# Side-chain swaps in a nanobody against PqqD

The target is the bacterial pyrroloquinoline quinone biosynthesis protein PqqD.

Target sequence: MLKSGQAFLQQRFRKDPDFVYRRIAQECLVVPIRHQVGDLNYIYVLNPVADRIWELLDGQNTVQEIRDRLLAEFKATAQEVEQDLREFLEQLVEIGGIKEA

Starting nanobody, numbered sequentially along the chain: QVQLVESGGGLVQAGGSLRLSCAASGNLRNLLAAGWYRQTPGSQRELVATIEAVNNLFAGNTNYVDSVKGRFTISGDNAKNTVYLQMSSLKPEDTAVYYCNLSLRLSKIGWSVVYWGQGTQVTVSS

Co-folded model of the target and the binder:
């Protein structure tokens, strides 16, 4: 569950082990592995920013630390990065790709 | 969630034609592209054709693997949420299970999801 304001910036998340990362032909892919009937036939494709966020979701970095690294590495405002990071993390939590650490 | 169902496969004589359909259901927002792939047992899935989306319509650039250029045409019907592969001058080498996929952009950060169908068999007899 994502908190708001400063509490959000202090949250930490780790990757769910049922999501496998692969780099194939300059594409970064995250593939869910489910225990259920195996009816899921989809993969996630990460661009460079999303790939970097996925890498930094290691259970150790706070959201604030991830934001600060993105600001140092990409051309964006703090507001843009925080908004996009929140949206991405919400989607990852919804699909079960990450859990709060 | 998006579901894709391929249809239109079957047995056809060499030189014949088939049209494959890929019907998409679910929330189709932020379309990036659709494609057709094929696979024979023991081989990796091979790209056949792609069509890029422009303004949520299948109207952008198309690309084909060399072995099907001039014989296969990818197209889409956005009113029906369906992508087609028109195959003509079919050869026994085109025998495979054909899969469609669909790519959607999830966020401005630029990650996307690719959905796959379960496939439809095409068998071309000599």
């Amino acid at each position: 569950m994502l908190k708001s304001g400063q509490a959000f910036l202090q949250q930490r998340f780790r990757k769910d082990p049922d999501f496998v990362y692969r780099r194939i032909a300059q594409e970064c892919l995250v593939v869910p592995i489910r225990h259920q009937v195996g009816d899921l036939n989809y993969i996630y494709v990460l661009n460079p920013v999303a790939d970097r966020i996925w890498e930094l979701l290691d259970g150790q970095n706070t959201v604030q630390e991830i934001r600060d690294r993105l600001l140092a590495e990409f051309k964006a405002t703090a507001q843009e990065v925080e908004q996009d990071l929140r949206e991405f993390l919400e989607q990852l939590v919804e699909i079960g790709g990450i859990k709060e650490a | 969630q998006v579901q894709l169902v391929e249809s239109g496969g079957g047995l056809v004589q060499a030189g014949g034609s088939l049209r494959l359909s890929c019907a998409a259901s679910g929330n189709l927002r932020n379309l990036l592209a659709a494609g057709w792939y094929r696979q024979t047992p023991g081989s990796q899935r091979e790209l056949v054709a792609t069509i890029e989306a422009v303004n949520n319509l299948f109207a952008g650039n198309t690309n084909y693997v060399d072995s099907v250029k001039g014989r296969f045409t990818i197209s889409g019907d956005n009113a029906k949420n369906t992508v087609y592969l028109q195959m003509s001058s079919l050869k026994p080498e085109d025998t495979a299970v054909y899969y469609c996929n669909l790519s959607l952009r999830l966020s401005k950060i630029g990650w996307s999801v690719v959905y796959w169908g379960q496939g439809t068999q095409v068998t071309v007899s000599s």

All structures and outcomes here are computed predictions, and none has been checked by experiment.

## Y115D

Problem: What happens when Y115, in the binder's CDR3 loop, becomes a short, negatively charged aspartate?

Solution: The swap is predicted to weaken binding. Y115 rests against the target's Y42, whereas the aspartate variant cannot be placed reliably on the target. A charged group is probably a poor partner for that aromatic ring. The starting design remains the baseline.

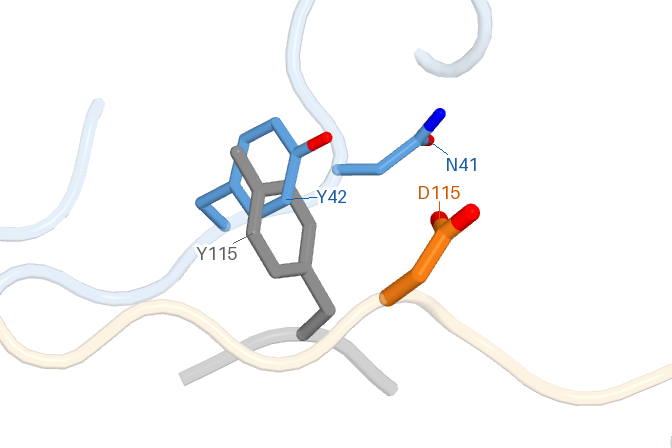
Y115D is shown with the old side chain in gray, the new one in orange, and target residues N41 and Y42 in blue. Throughout, dashed lines are the polar contacts of just the one model drawn; some don't hold up in repeat predictions, and the text doesn't count them.

## G110S

Problem: How does a small, polar serine fare in place of the binder's G110, also in CDR3?

Solution: This variant is predicted to bind worse. G110 only grazes the target's N47, and serine yields no dependable model of the complex, so the contacts leave the loss unexplained. Glycine stays.

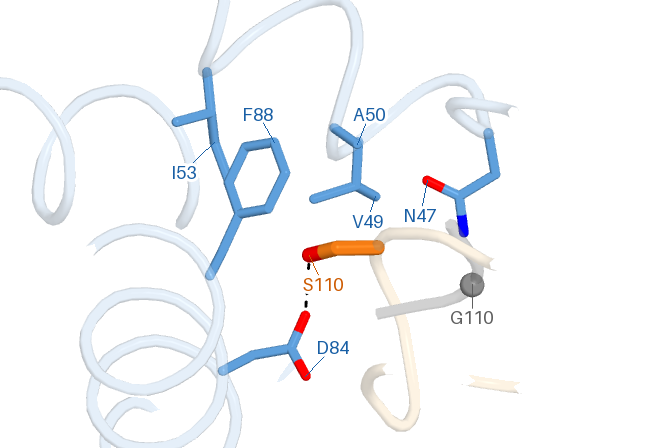
G110S is shown with target residues N47, V49, A50, I53, D84 and F88.

## Y115M

Problem: What if the binder's Y115 becomes a flexible, nonpolar methionine?

Solution: Methionine is predicted to strengthen binding. Like tyrosine, it lies against the target's Y42. Elsewhere, the binder's Q1 now touches Y42, the backbone of its V2 hydrogen-bonds to Y42, and its I109 reaches the target's F88. The slimmer side chain may preserve nonpolar contact while letting the binder's N-terminus approach. Y115M joins the baseline.

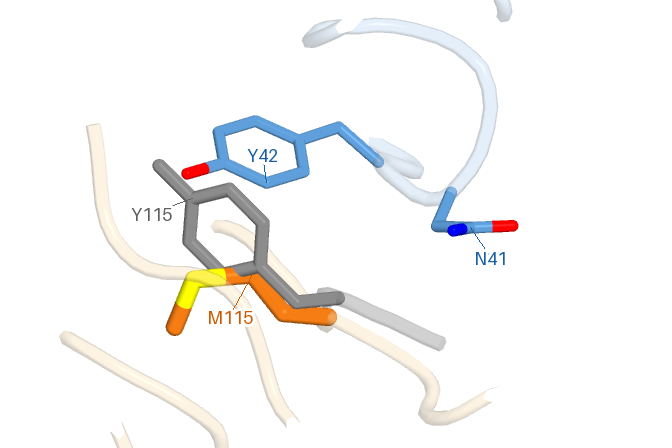
Y115M appears beside target residues N41 and Y42.

## I109V

Problem: What does trimming one carbon from the binder's I109, in CDR3, do to the complex?

Solution: It is predicted to destabilize the complex greatly. I109 nestles among the target's V49, A50, D84 and F88, with a backbone hydrogen bond to N47. The valine variant has no trustworthy placement, perhaps because the shorter side chain cannot fill this largely nonpolar pocket. The baseline keeps I109.

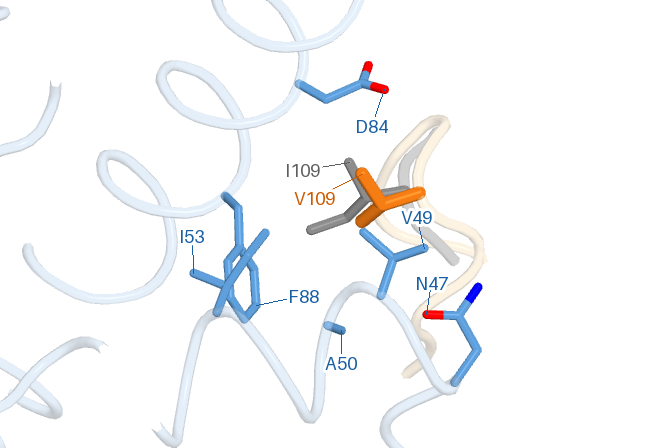
I109V is drawn with target residues N47, V49, A50, I53, D84 and F88.

## V114N

Problem: How does binding respond when the binder's V114, late in CDR3, becomes a polar asparagine?

Solution: Binding is predicted to weaken. Both residues form a backbone hydrogen bond with the backbone of the target's I43, so that contact does not explain the difference. Valine's preference for an extended strand may matter here. V114 is retained.

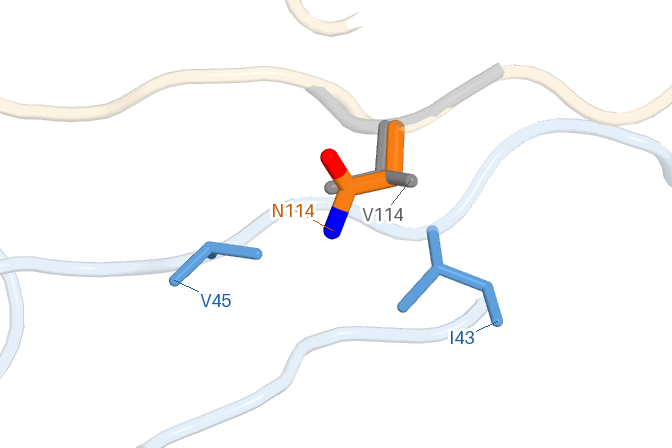
V114N appears with target residues I43 and V45.

## L106V

Problem: What follows from replacing the binder's L106, in CDR3, with the shorter valine?

Solution: The variant is predicted to bind far worse. L106 leans on the target's Y44 and hydrogen-bonds through its backbone to Q91. With valine, the bound arrangement becomes uncertain, which suggests that leucine's reach toward the ring matters. The swap is dropped.

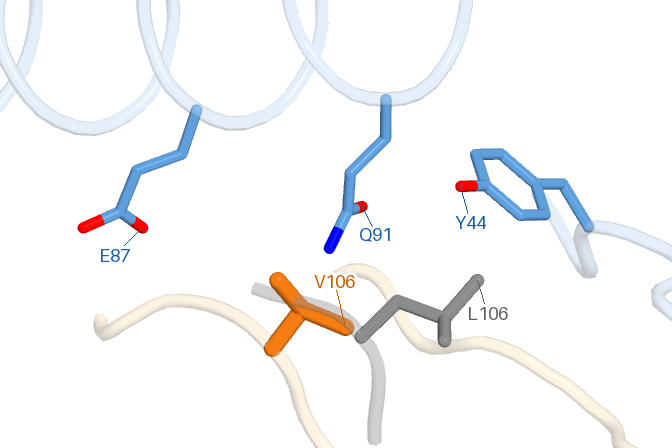
L106V is shown with target residues Y44, E87 and Q91.

## S112G

Problem: What if the binder's S112, in CDR3, becomes glycine, which has no side chain?

Solution: The swap is predicted to weaken binding sharply. S112 pairs backbone to backbone with the target's V45, and the glycine variant finds no convincing fit. Glycine could form the same hydrogen bond, but its flexibility may make the strand harder to hold in shape. Serine stays.

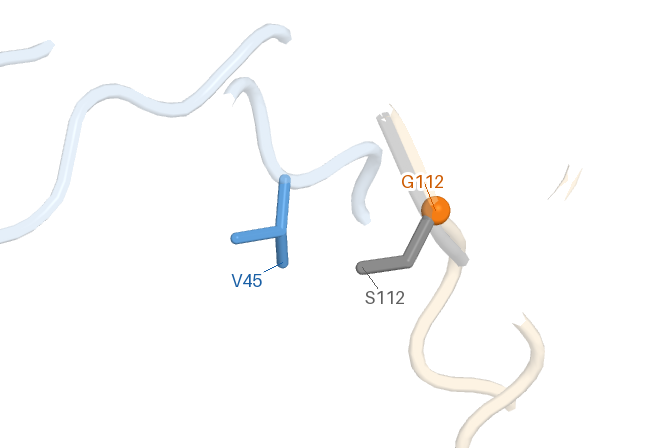
S112G is drawn next to target residue V45.

## K108R

Problem: Does it matter whether the positive charge at the binder's CDR3 position 108 comes from lysine or arginine?

Solution: Arginine is predicted to stabilize the complex. K108 only brushes the target's D84 and E87, while R108 forms salt bridges with E80 and D84. Its broad guanidinium group plausibly spans these acids, a helical turn apart, more easily than lysine's single amine. K108R is carried forward alongside Y115M.

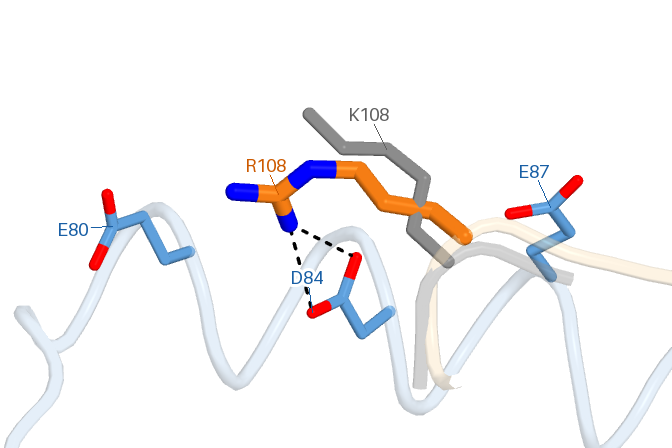
K108R appears with target residues E80, D84 and E87.

## M115N

Problem: How does asparagine, polar but uncharged, compare with the binder's M115?

Solution: The variant is predicted to bind much worse. M115 contacts the target's Y42, whereas asparagine leaves the binder without a reliable position. Together with Y115D, this suggests that short polar side chains suit the ring poorly, charged or not. The baseline keeps M115.

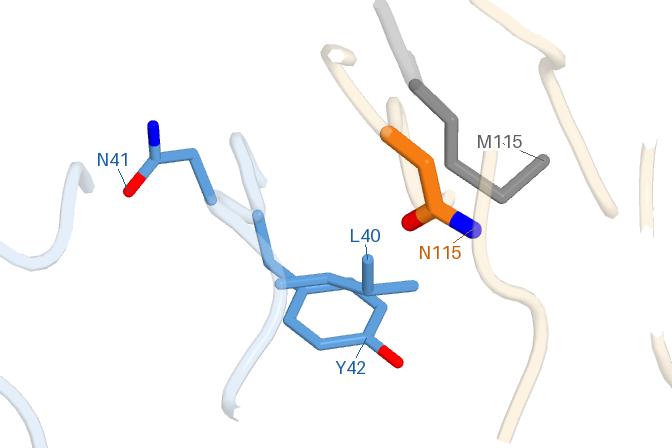
M115N is shown with target residues L40, N41 and Y42.

## V113I

Problem: What does one extra carbon do when the binder's V113, in CDR3, becomes isoleucine?

Solution: It is predicted to destabilize the complex severely. V113 sits against the target's Y42 and Y44, and no credible bound structure emerges with isoleucine. The space beside the two rings may suit the smaller residue better. Valine remains.

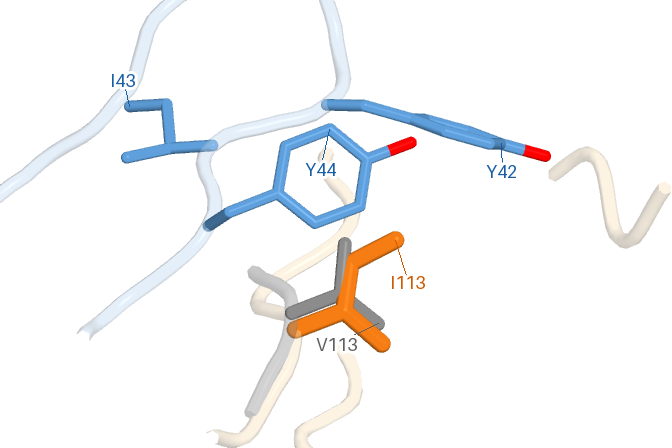
V113I is drawn with target residues Y42, I43 and Y44.

## V114A

Problem: What happens if the binder's V114 stays nonpolar but shrinks to alanine?

Solution: Binding is predicted to weaken greatly. V114 pairs with the backbone of the target's I43, while the alanine variant's placement is uncertain. Like asparagine, alanine lacks the beta branch that favors a strand, which may account for the loss. The baseline is unchanged.

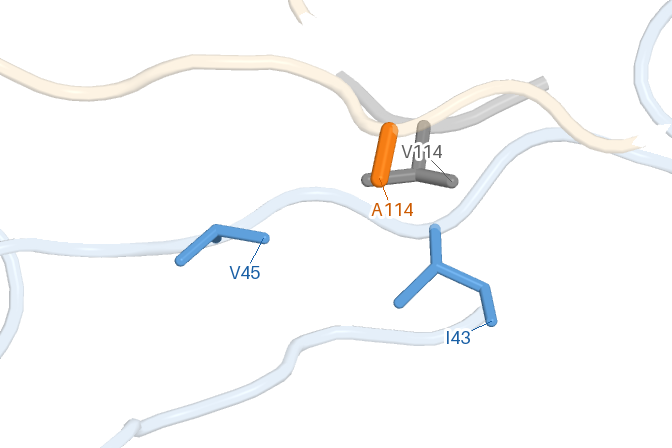
V114A appears beside target residues I43 and V45.

## I109E

Problem: How does a negatively charged glutamate fare in place of the binder's I109?

Solution: This variant is predicted to bind far worse. In the baseline, I109 touches the target's A50, D84 and F88 and makes a backbone hydrogen bond to N47. Glutamate gives no dependable complex, probably because it brings charge into nonpolar surroundings beside the acidic D84. I109 stays.

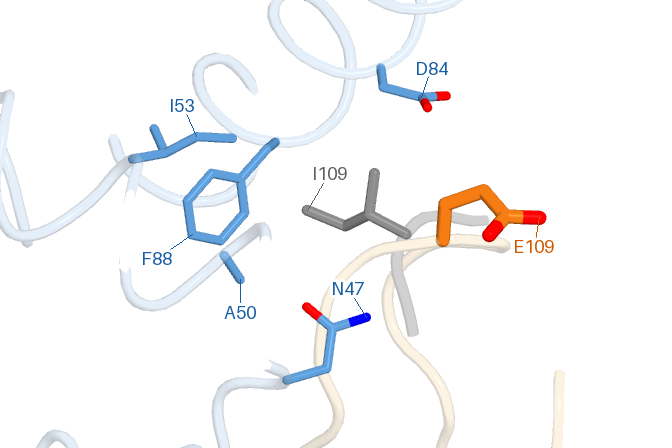
I109E is shown with target residues N47, A50, I53, D84 and F88.

## V114Y

Problem: What if the binder's V114 becomes a large, aromatic tyrosine?

Solution: Tyrosine is predicted to weaken binding by a wide margin. It keeps the backbone bond to the target's I43 and even adds contact with V45, so the contacts do not explain the result. Valine's compact, branched shape may count for more than extra surface, and V114 is kept.

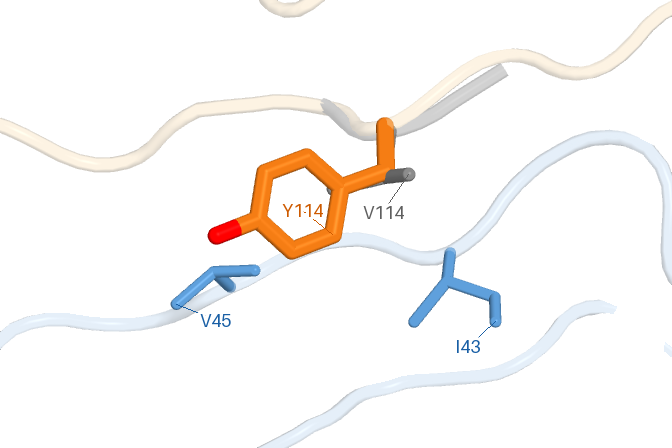
V114Y is drawn with target residues I43 and V45.

## G110A

Problem: What is the effect of adding a methyl group to the binder's G110, making alanine?

Solution: The swap is predicted to destabilize the complex greatly. Glycine makes only glancing contact with the target's N47, and the alanine variant cannot be positioned with confidence, leaving the cause unclear. It is not adopted.

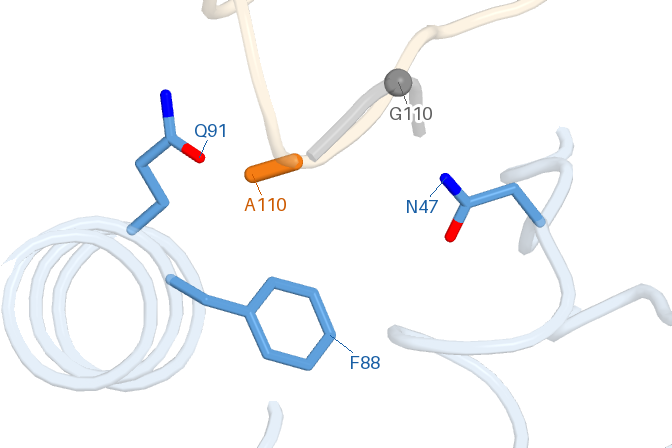
G110A is laid onto the earlier design's pose, with target residues N47, F88 and Q91.

## G110P

Problem: How does the design respond to a rigid proline in place of the binder's G110?

Solution: It is predicted to bind much worse. Glycine's faint touch on the target's N47 gives way to an unreliable model. Proline restricts the backbone and has no amide hydrogen to donate, and either property could interfere here. The baseline stands.

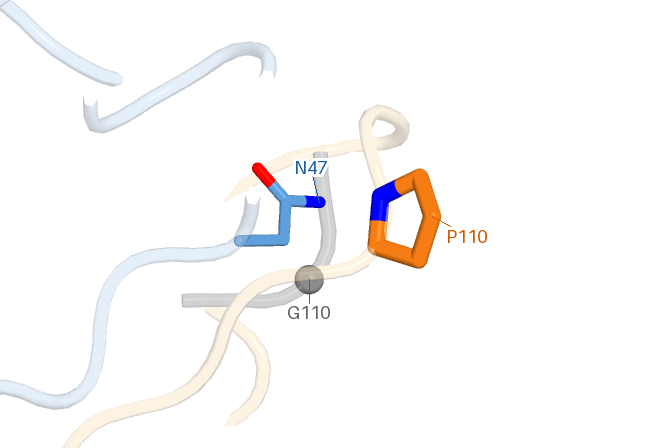
G110P appears next to target residue N47.

## S107N

Problem: What happens when the binder's S107, in CDR3, trades its hydroxyl for asparagine's larger amide?

Solution: Binding is predicted to weaken sharply. S107 touches the target's E87; N107 keeps that contact and also meets Q91, forming a hydrogen bond, while the binder's I109 regains the target's V49. These gains do not explain the loss, and they show that added contacts need not improve a design. S107 is retained.

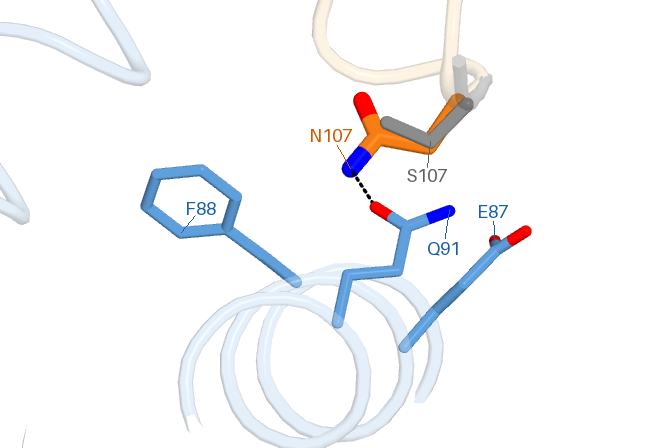
S107N is shown with target residues E87, F88 and Q91.

## G110L

Problem: What if the binder's G110 becomes a bulky, nonpolar leucine?

Solution: Leucine is predicted to strengthen binding. Where glycine hardly meets the target's N47, L110 forms a backbone-to-backbone hydrogen bond with it and settles among V49, A50, D84 and F88. The binder's W111 also gains the target's I95, while its I109 gives up A50 and D84 and its S107 leaves E87.

The loop appears to shift so that L110 takes over the pocket from I109. Serine, alanine and proline presumably lack the nonpolar reach to do this. G110L enters the baseline.

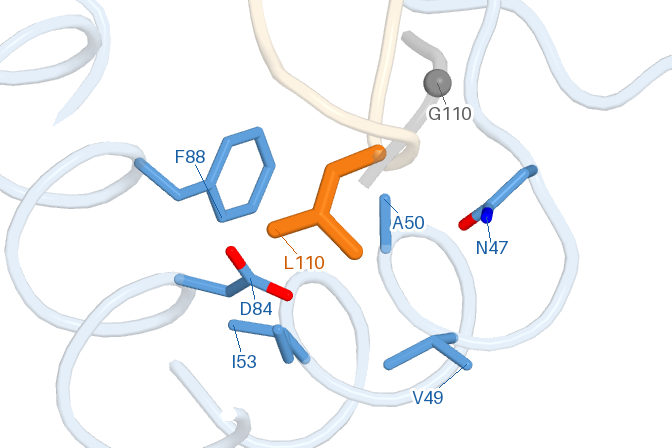
G110L is drawn with target residues N47, V49, A50, I53, D84 and F88.

## V113I revisited

Problem: With L110 in place, how does isoleucine fare in place of the binder's V113?

Solution: The variant is predicted to bind worse, though the penalty is smaller than before. I113 lies against the target's Y42 and Y44 just as valine does, so the contacts offer no clear cause. The extra carbon may simply fit less comfortably. V113 stays.

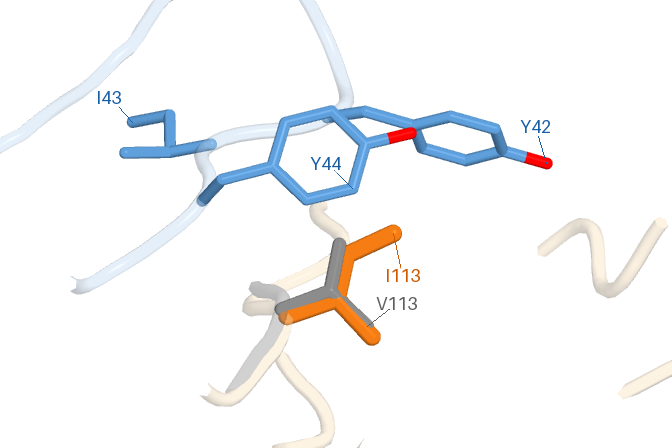
V113I appears with target residues Y42, I43 and Y44.

## The design with K108R, G110L and Y115M

The best design overall combines these three swaps and is predicted to bind far better than the starting nanobody, with a confidently modelled interface.

Final sequence: QVQLVESGGGLVQAGGSLRLSCAASGNLRNLLAAGWYRQTPGSQRELVATIEAVNNLFAGNTNYVDSVKGRFTISGDNAKNTVYLQMSSLKPEDTAVYYCNLSLRLSRILWSVVMWGQGTQVTVSS

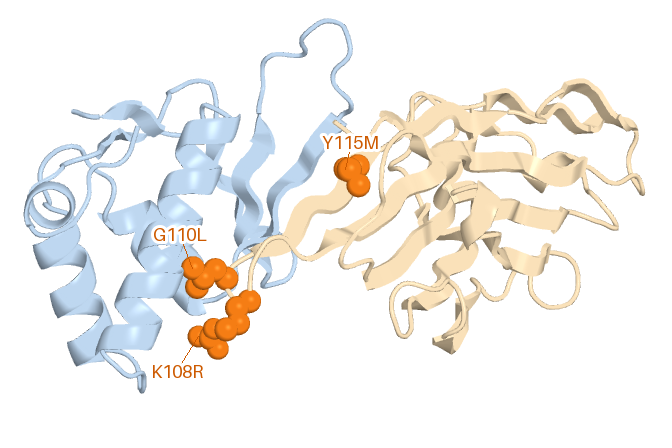
The whole final complex is shown with the target in pale blue, the binder in pale orange, and the side chains changed by K108R, G110L and Y115M as orange spheres.

## What PqqD wants from a binder

The predictions favor a CDR3 that runs along the target's strand, with the binder's S112, V114 and W116 bonding to the backbones of the target's V45, I43 and N41. Side chains matter even where the backbone makes the contact: serine is preferred to glycine at 112, and valine to asparagine, alanine or tyrosine at 114.

They also favor nonpolar side chains of well-matched size. The binder's L110 occupies the target's pocket at V49, A50, D84 and F88, and its W111, never swapped, spans the target's Y44, L46, F88, Q91, L92 and I95. The target's Y42 and Y44 are best covered by leucine at binder position 106, valine at 113 and methionine at 115. Against the acidic helix, arginine is favored at 108, where it keeps a salt bridge to the target's D84 in the final model.

The changes to avoid in the binder, according to the predictions, are short polar residues at 115, valine at 106, valine or glutamate at 109, asparagine at 107, isoleucine at 113, and serine, alanine or proline at 110.